Fitting a nanobody to a TfoX/Sxy family protein

This site mixes aromatic rings and methionines with charged side chains and exposed backbone. A binder has to cover oily surface without stranding polar groups away from water. The target is a TfoX/Sxy family protein from Nitrososphaerota, possibly a single domain of it, and the binder is a nanobody of 117 residues. All structures and binding outcomes here are computed predictions, and none comes from an experiment.

Target sequence: MKFQKANAEMVSFFDAIAPAAGAGIEKRKMFGYPCRFVNGNLFMGLYNNNMILRLPENDRADFVKLGGKPFEPMPGRIMKEYVLVPKEMIRSRGLKAWIGRSLSYASALPPKQKKAKKKK

Starting nanobody: EVQLVESGGGLVQTGGSLRLSCTASGSLSSMFLMGWYRQVPGTQYELVAGINGFGSTKYEDSVKGRFTISRDNAKNTLYLQMNSLKPEDTGMYYCAGFDFKRSDISWGQGTQVTVSS

Modelled complex:
């Protein structure tokens, strides 16, 4: 599987639909992809041209029943807490609600240090 | 749990070379996405180079052709070979990986690279 840049249209859409920075929410790029963190915990982002969401187990099960997929970036290896948003759901009215559930889940996780990076 | 430790930074003249290493305390195979970031003081962190679990690579335009990312799963190490170094490459370099086991991103503590005129 190739390591691809997200196209400008998908990046623009992501920036429009994702929660704004502030109140513990941080906009970052991870591995060249736009992402959102809350209190140091990743909850949504792009990988290649797909959106991923971090969700608790019951919400992941419901998401899959609606046509979503587990995030399986390598064959046989699922990134357990994440789902892949299918093309059909990208423009759906329900997507913001799923993003809201993702933010709520990650907000309830133990806060993380932003990074253990040395400062100037 | 996986800890990442960078080494190989230092002071080098313009045009010189350095090889950075990032050693994982656990198995590097638990990392789907890995990369090297750099930060110049007072700026944002920037991805310098990335590599996925299939060995596919991605480079920032300003380093393309000069830097090479690679991984050696047997040695549990990620590398960044940096050639034709420029003063603009000066910064703190961090190893990072997206970890299957933690469902989260792991960061190293950083190694300083300073390129003098």
């Amino acid at each position: 599987m190739k390591f691809q840049k997200a196209n400008a249209e998908m990046v623009s859409f992501f920036d429009a639909i994702a929660p704004a920075a502030g109140a513990g929410i941080e906009k970052r790029k991870m591995f060249g992809y736009p992402c959102r963190f809350v209190n140091g915990n990743l909850f949504m982002g792009l990988y290649n041209n797909n959106m991923i969401l971090r969700l608790p187990e019951n919400d992941r099960a419901d998401f899959v029943k609606l046509g979503g997929k587990p995030f399986e970036p390598m064959p046989g290896r699922i990134m357990k807490e994440y789902v892949l948003v299918p093309k059909e759901m990208i423009r759906s009215r329900g997507l913001k609600a799923w993003i809201g559930r993702s933010l709520s889940y990650a907000s309830a996780l133990p806060p993380k240090q932003k990074k253990a990076k040395k400062k100037k | 749990e996986v800890q990442l430790v960078e080494s190989g930074g230092g002071l080098v003249q313009t045009g010189g070379s350095l090889r950075l290493s990032c050693t994982a305390s656990g198995s590097l195979s638990s990392m789907f996405l890995m990369g090297w970031y750099r930060q110049v003081p007072g700026t944002q962190y920037e991805l310098v180079a990335g590599i996925n679990g299939f060995g596919s690579t991605k480079y920032e335009d300003s380093v393309k052709g000069r830097f090479t990312i690679s991984r050696d799963n047997a040695k549990n190490t990620l590398y960044l070979q940096m050639n034709s170094l420029k003063p603009e490459d000066t910064g703190m370099y961090y190893c990072a990986g997206f970890d299957f086991k933690r469902s989260d991103i792991s960061w190293g503590q950083g190694t300083q690279v300073t390129v003098s005129s």

Residues are numbered sequentially along each chain, not by an antibody scheme. The nanobody's framework supports its binding loops, CDR1, CDR2 and CDR3. Each round makes one change to the best design so far and is judged against it.

Round 1. If the binder's CDR2 acquires the change asparagine 52 to serine, which way does binding move?

Result: Downward, the prediction says. Asn52 hydrogen-bonds to the backbone of target Met1 and rests against target Phe3, while the shorter serine only grazes them. Binder Lys58 and Trp107 also lose contacts. Serine probably lacks the reach, and asparagine stays.

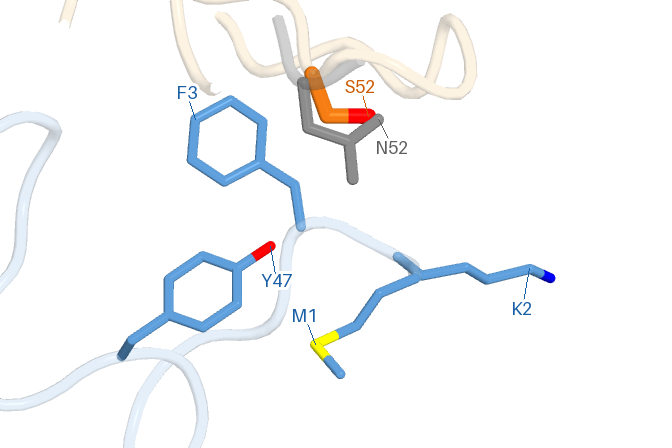
Asparagine 52 to serine, with the old side chain in gray, the new one in orange, and target Met1, Lys2, Phe3 and Tyr47 in blue. Here and below, any dashes link polar atoms that lie close in one sampled model; the text counts only contacts that most of the models share.

Round 2. Does changing leucine 33 to alanine, in CDR1, raise binding?

Result: It doesn't; predicted binding falls sharply. Leu33 lies against the target's Phe3, Phe31 and Tyr47, whereas alanine reaches only Phe31. Binder Ser56 also slips off target Phe3. A methyl group likely leaves a gap among these rings, so leucine is kept.

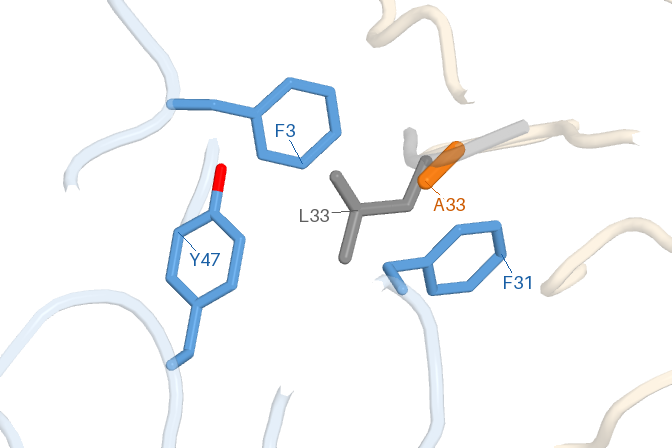
Leucine 33 to alanine, with target Phe3, Phe31 and Tyr47.

Round 3. What does changing aspartate 104 to tryptophan, in CDR3, do to affinity?

Result: It greatly lowers predicted affinity. Asp104 lies alongside target Lys112 and forms a salt bridge with it. With tryptophan, the binder cannot be placed reliably on the target, so lost charge and added bulk are only possible causes. Aspartate stays.

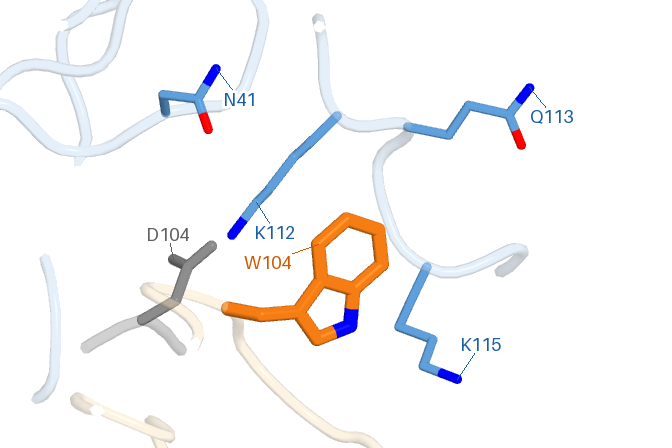
Aspartate 104 to tryptophan, with target Asn41, Lys112, Gln113 and Lys115.

Round 4. Is binding lower or higher after changing serine 56 to alanine in CDR2?

Result: Neither; computed binding is essentially the same. Ser56 touches target Lys2 and Phe3 and hydrogen-bonds to the Phe3 backbone, while alanine merely brushes Met1 and Phe3. Binder Asn52 shifts its hydrogen bond from the backbone of target Met1 to that of Lys2, suggesting an adaptable edge. Serine is retained.

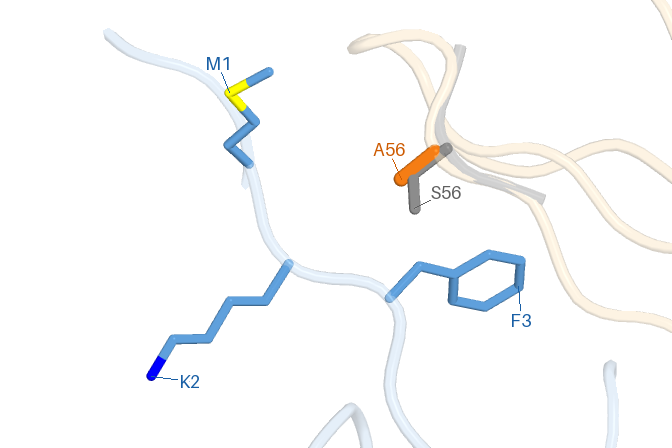
Serine 56 to alanine, with target Met1, Lys2 and Phe3.

Round 5. Suppose CDR3 acquires the change isoleucine 105 to glutamate: where does binding go?

Result: Upward, as modelled. Ile105 contacts the target's Met30, Phe31 and Phe37. Glutamate gives up Phe37, keeps the others and forms a salt bridge with target Arg28. Among other shifts, binder Asn52 gains a hydrogen bond to target Tyr47. Glutamate plausibly suits this border, with its carbon stem against oily surface and its tip near positive charge. The change is carried forward.

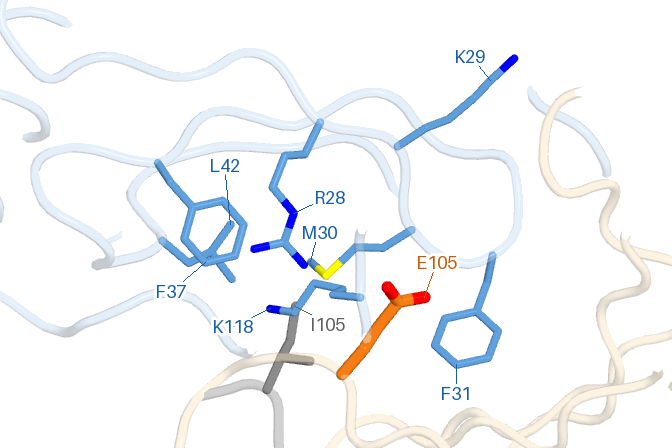
Isoleucine 105 to glutamate, with target residues including Arg28, Met30, Phe31 and Phe37.

Round 6. Does changing phenylalanine 54 to valine, in CDR2, raise binding?

Result: It doesn't; predicted binding is flat. The ring covers target Met1, Pro73, Met74 and Pro75, while valine meets only Met1. Covering that proline-rich loop from here apparently adds little, but with no gain from valine, Phe54 remains.

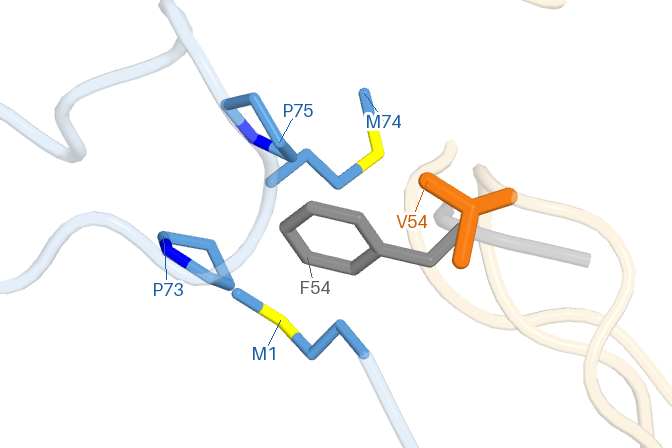
Phenylalanine 54 to valine, with target Met1, Pro73, Met74 and Pro75.

Round 7. What happens to affinity on changing arginine 102 to tyrosine in CDR3?

Result: Predicted affinity is about unchanged. Both residues hydrogen-bond to target Lys112 through their own backbone, which may explain why swapping the side chain matters so little. Arginine stays.

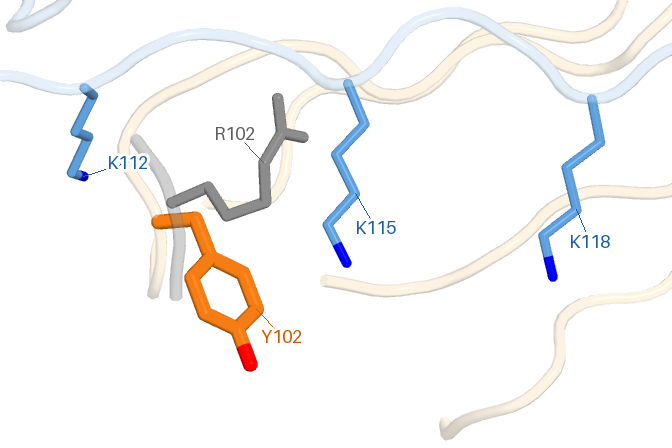
Arginine 102 to tyrosine, with target Lys112, Lys115 and Lys118.

Round 8. Is binding lower or higher after changing threonine 57 to glutamate in CDR2?

Result: Neither; it is modelled as much the same. Either residue only skims target Phe3, and the new charge finds no partner. Binder Phe100 picks up a contact with target Pro73, without evident benefit. Threonine is kept.

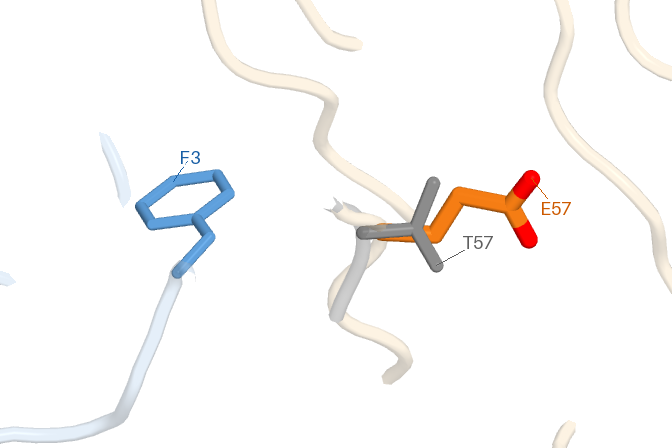
Threonine 57 to glutamate, with target Phe3.

Round 9. If CDR2 takes on the change isoleucine 51 to tryptophan, which way does binding move?

Result: Steeply downward, by prediction. Both residues make only glancing contact with target Phe3, and binder Tyr37 and Phe100 even gain contacts, so the interface does not explain the drop. This position commonly faces into a nanobody's core, where a large ring could distort the fold. Isoleucine stays.

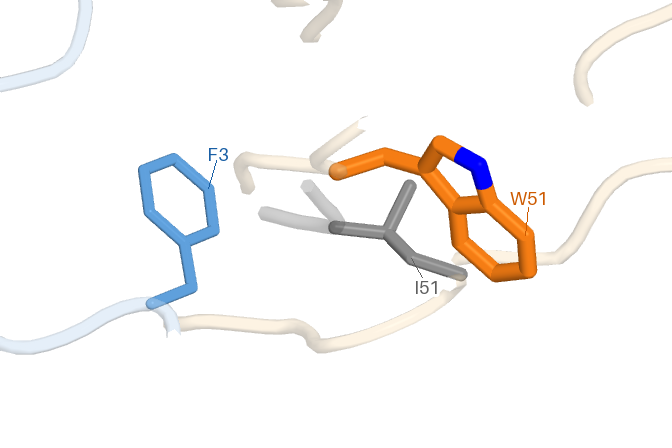
Isoleucine 51 to tryptophan, with target Phe3.

Round 10. Does changing phenylalanine 100 to methionine, in CDR3, raise binding?

Result: It does, according to the computation. In the best design so far, Phe100 leans only on target Met79. Methionine keeps that contact and reaches target Pro73 and Met74, while binder Phe32 comes against target Phe71. A flexible nonpolar chain may follow this uneven loop better than a rigid ring. Met100 is carried forward with Glu105.

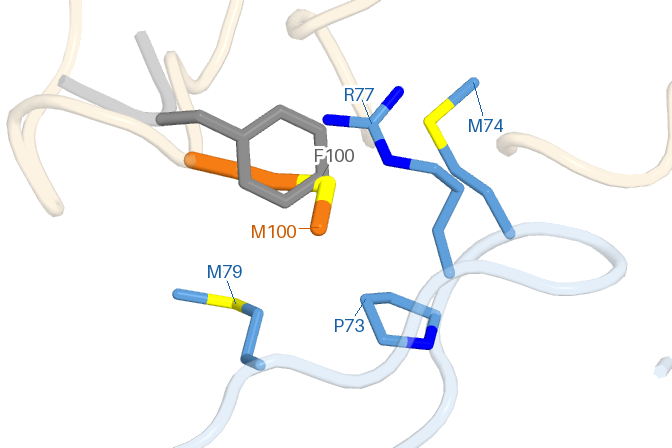
Phenylalanine 100 to methionine, with target Pro73, Met74, Arg77 and Met79.

Round 11. What does changing isoleucine 51 to glutamate, in CDR2, do to affinity?

Result: It lowers predicted affinity by a wide margin. A faint contact with target Phe3 gives way to one with Phe31. Nearby, binder Asn52 loses its hydrogen bond to target Tyr47, and binder Phe54 leaves target Pro73. Since both glutamate and tryptophan fare badly, Ile51 probably supports the loop's shape. It is retained.

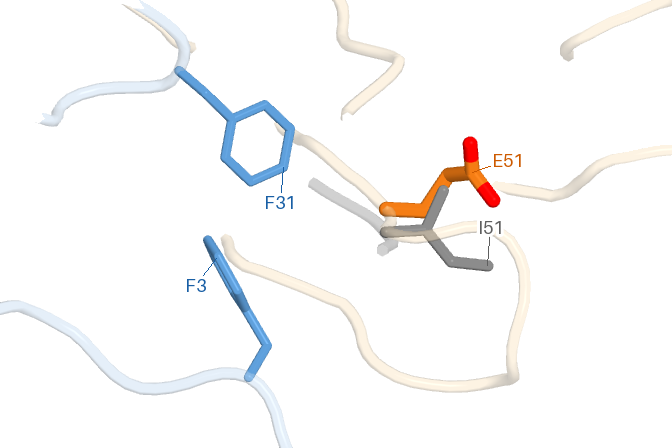
Isoleucine 51 to glutamate, with target Phe3 and Phe31.

Round 12. Is binding lower or higher after changing serine 103 to histidine in CDR3?

Result: Higher, as predicted. Ser103 touches target Leu42 and hydrogen-bonds to target Tyr82. Histidine leaves Leu42, but hydrogen-bonds to the target's Arg54, Glu81 and Tyr82 and nestles against Arg54, Met79 and Tyr82. A flat ring that can both donate and accept hydrogen bonds seems well suited to this mixed patch. His103 joins Met100 and Glu105 in the best design so far.

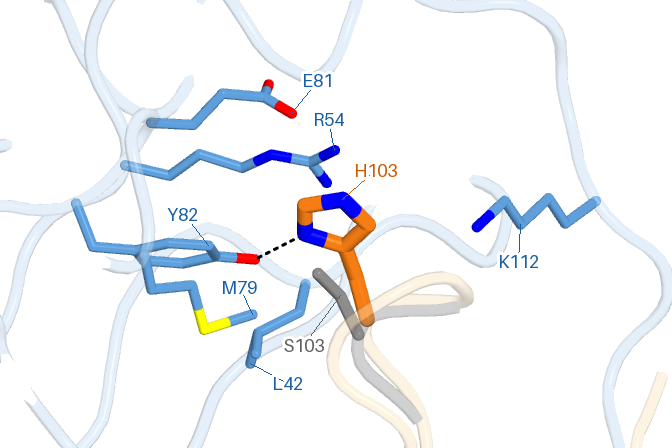
Serine 103 to histidine, with target residues including Arg54, Met79, Glu81 and Tyr82.

Round 13. Suppose CDR2 acquires the change lysine 58 to tyrosine: where does binding go?

Result: Probably nowhere; the prediction stays flat. Lys58 lies along target Phe3 and hydrogen-bonds to the backbone of target Phe31. Tyrosine keeps Phe3 and instead touches and hydrogen-bonds to target Lys5. The trade appears even, and lysine stays.

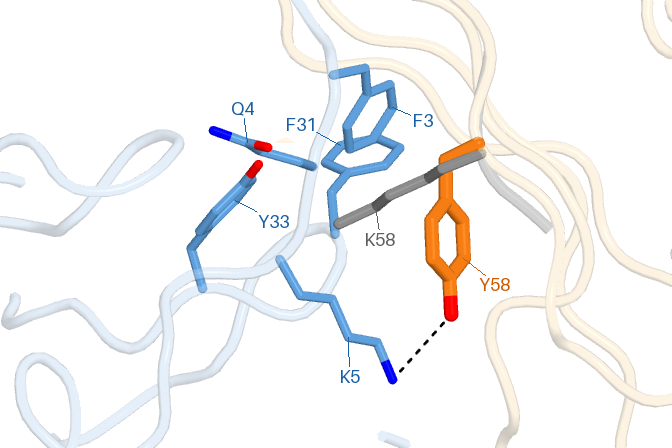
Lysine 58 to tyrosine, with target Phe3, Gln4, Lys5, Phe31 and Tyr33.

Round 14. Does changing leucine 33 to arginine, in CDR1, raise binding?

Result: It doesn't; it lowers predicted binding. Like leucine, arginine reaches target Phe3, Phe31 and Tyr47, but binder Asn52 loses its hydrogen bond to Tyr47, among other shifts. Burying a charge among these rings is probably costly, though less so than the gap alanine seems to leave. Leucine is kept.

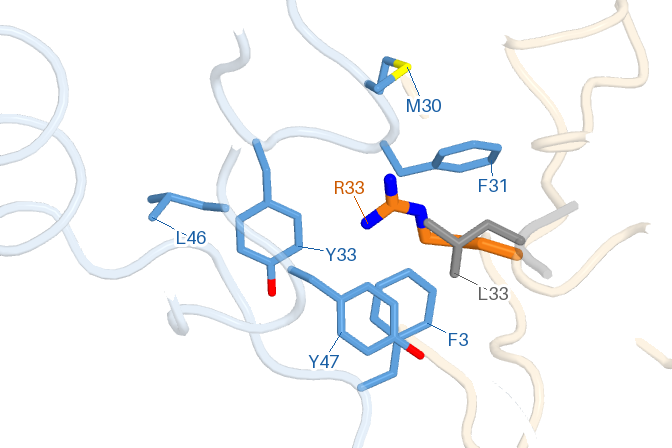
Leucine 33 to arginine, with target residues including Phe3, Phe31 and Tyr47.

Round 15. What does changing glycine 97 to arginine, in CDR3, do to affinity?

Result: It lowers computed affinity severely. Gly97 scarcely meets target Phe31, and the arginine variant yields no trustworthy arrangement of the complex from which to read contacts. There may be no room for a long side chain at the base of this loop. Glycine remains.

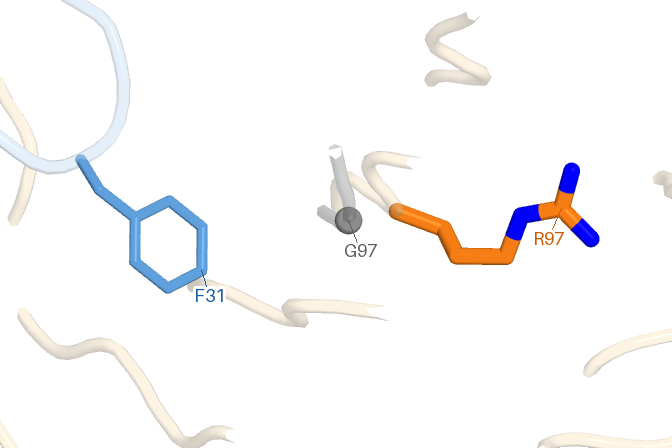
Glycine 97 to arginine, with target Phe31.

Round 16. Is binding lower or higher after changing lysine 58 to leucine in CDR2?

Result: Neither; expected binding is essentially the same. Leucine gives up lysine's hydrogen bond to the backbone of target Phe31 and spreads along the target's Phe3, Gln4 and Lys5. Lysine, tyrosine and leucine all touch Phe3 and fare alike, so that bond looks replaceable. Lysine is retained.

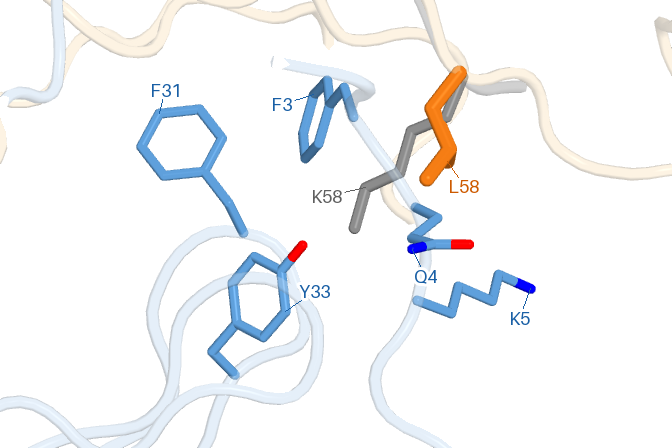
Lysine 58 to leucine, with target Phe3, Gln4, Lys5, Phe31 and Tyr33.

Round 17. If CDR2 acquires the change phenylalanine 54 to glutamate, which way does binding move?

Result: Hardly at all, by prediction. Where the ring covers target Met1, Pro73, Met74 and Pro75, glutamate rests on Pro75 and hydrogen-bonds to the Met1 backbone. Together with the valine result, this suggests a tolerant, partly exposed position. Phenylalanine stays.

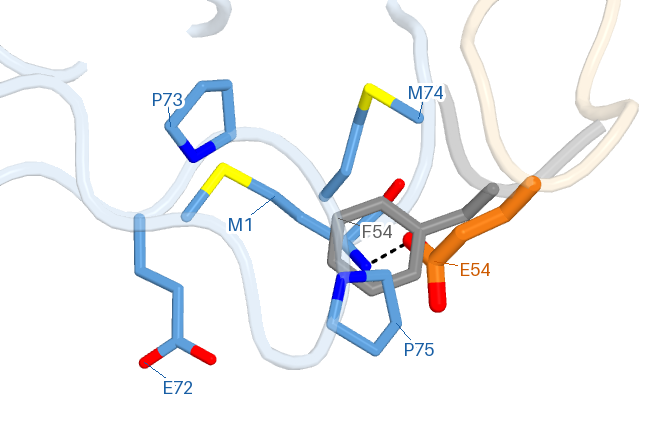
Phenylalanine 54 to glutamate, with target Met1, Glu72, Pro73, Met74 and Pro75.

The best design overall combines isoleucine 105 to glutamate, phenylalanine 100 to methionine and serine 103 to histidine, all in CDR3. It is predicted to bind far better than the starting nanobody, and its interface is modelled with confidence.

Final nanobody: EVQLVESGGGLVQTGGSLRLSCTASGSLSSMFLMGWYRQVPGTQYELVAGINGFGSTKYEDSVKGRFTISRDNAKNTLYLQMNSLKPEDTGMYYCAGFDMKRHDESWGQGTQVTVSS

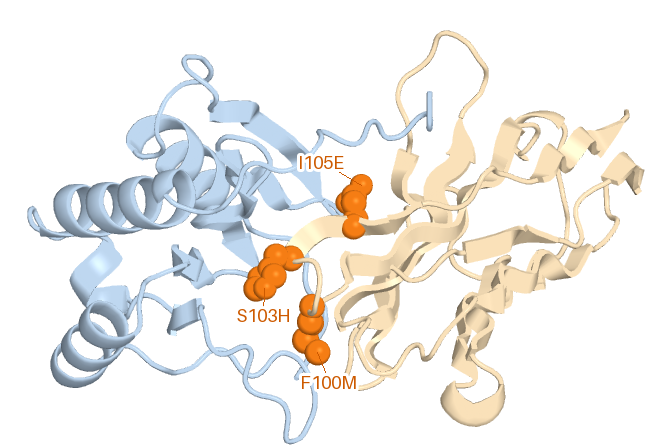
The whole final complex, with the target in pale blue, the binder in pale orange, and side chains that differ from the start as orange spheres.

Against this target, the predictions favor nonpolar cover for the aromatic cluster of Phe3, Phe31 and Tyr47. Binder position 33 does best with an uncharged side chain large enough to span it, as leucine does. At binder position 52, asparagine is favored over serine, probably because it reaches hydrogen-bond partners. The binder's Phe32, Tyr37, Leu47 and Phe98 also line the interface, though their importance is untested.

In the binder's CDR3, the predictions favor flexible, nonpolar methionine at 100, facing target Met74 and Met79, and histidine's polar ring at 103, facing target Arg54 and Tyr82. The histidine's bond to target Glu81 seems dispensable, since it disappears in rounds 13, 16 and 17 at no evident cost. Acidic residues are favored at 104 and 105. In the final model, Asp104 holds the salt bridge to target Arg28 while Glu105 rests on target Met30, so negative charge near this basic patch may matter more than any particular pairing.

Binder positions 54, 56, 57, 58 and 102 tolerate the substitutions tried, without predicted gain. The predictions argue against a tiny or positively charged residue at 33, a shorter one at 52, and a bulky aromatic at 104. They also favor keeping bulk and charge out of positions 51 and 97, where isoleucine and glycine make little contact with the target yet appear to let the binding loops sit as they do.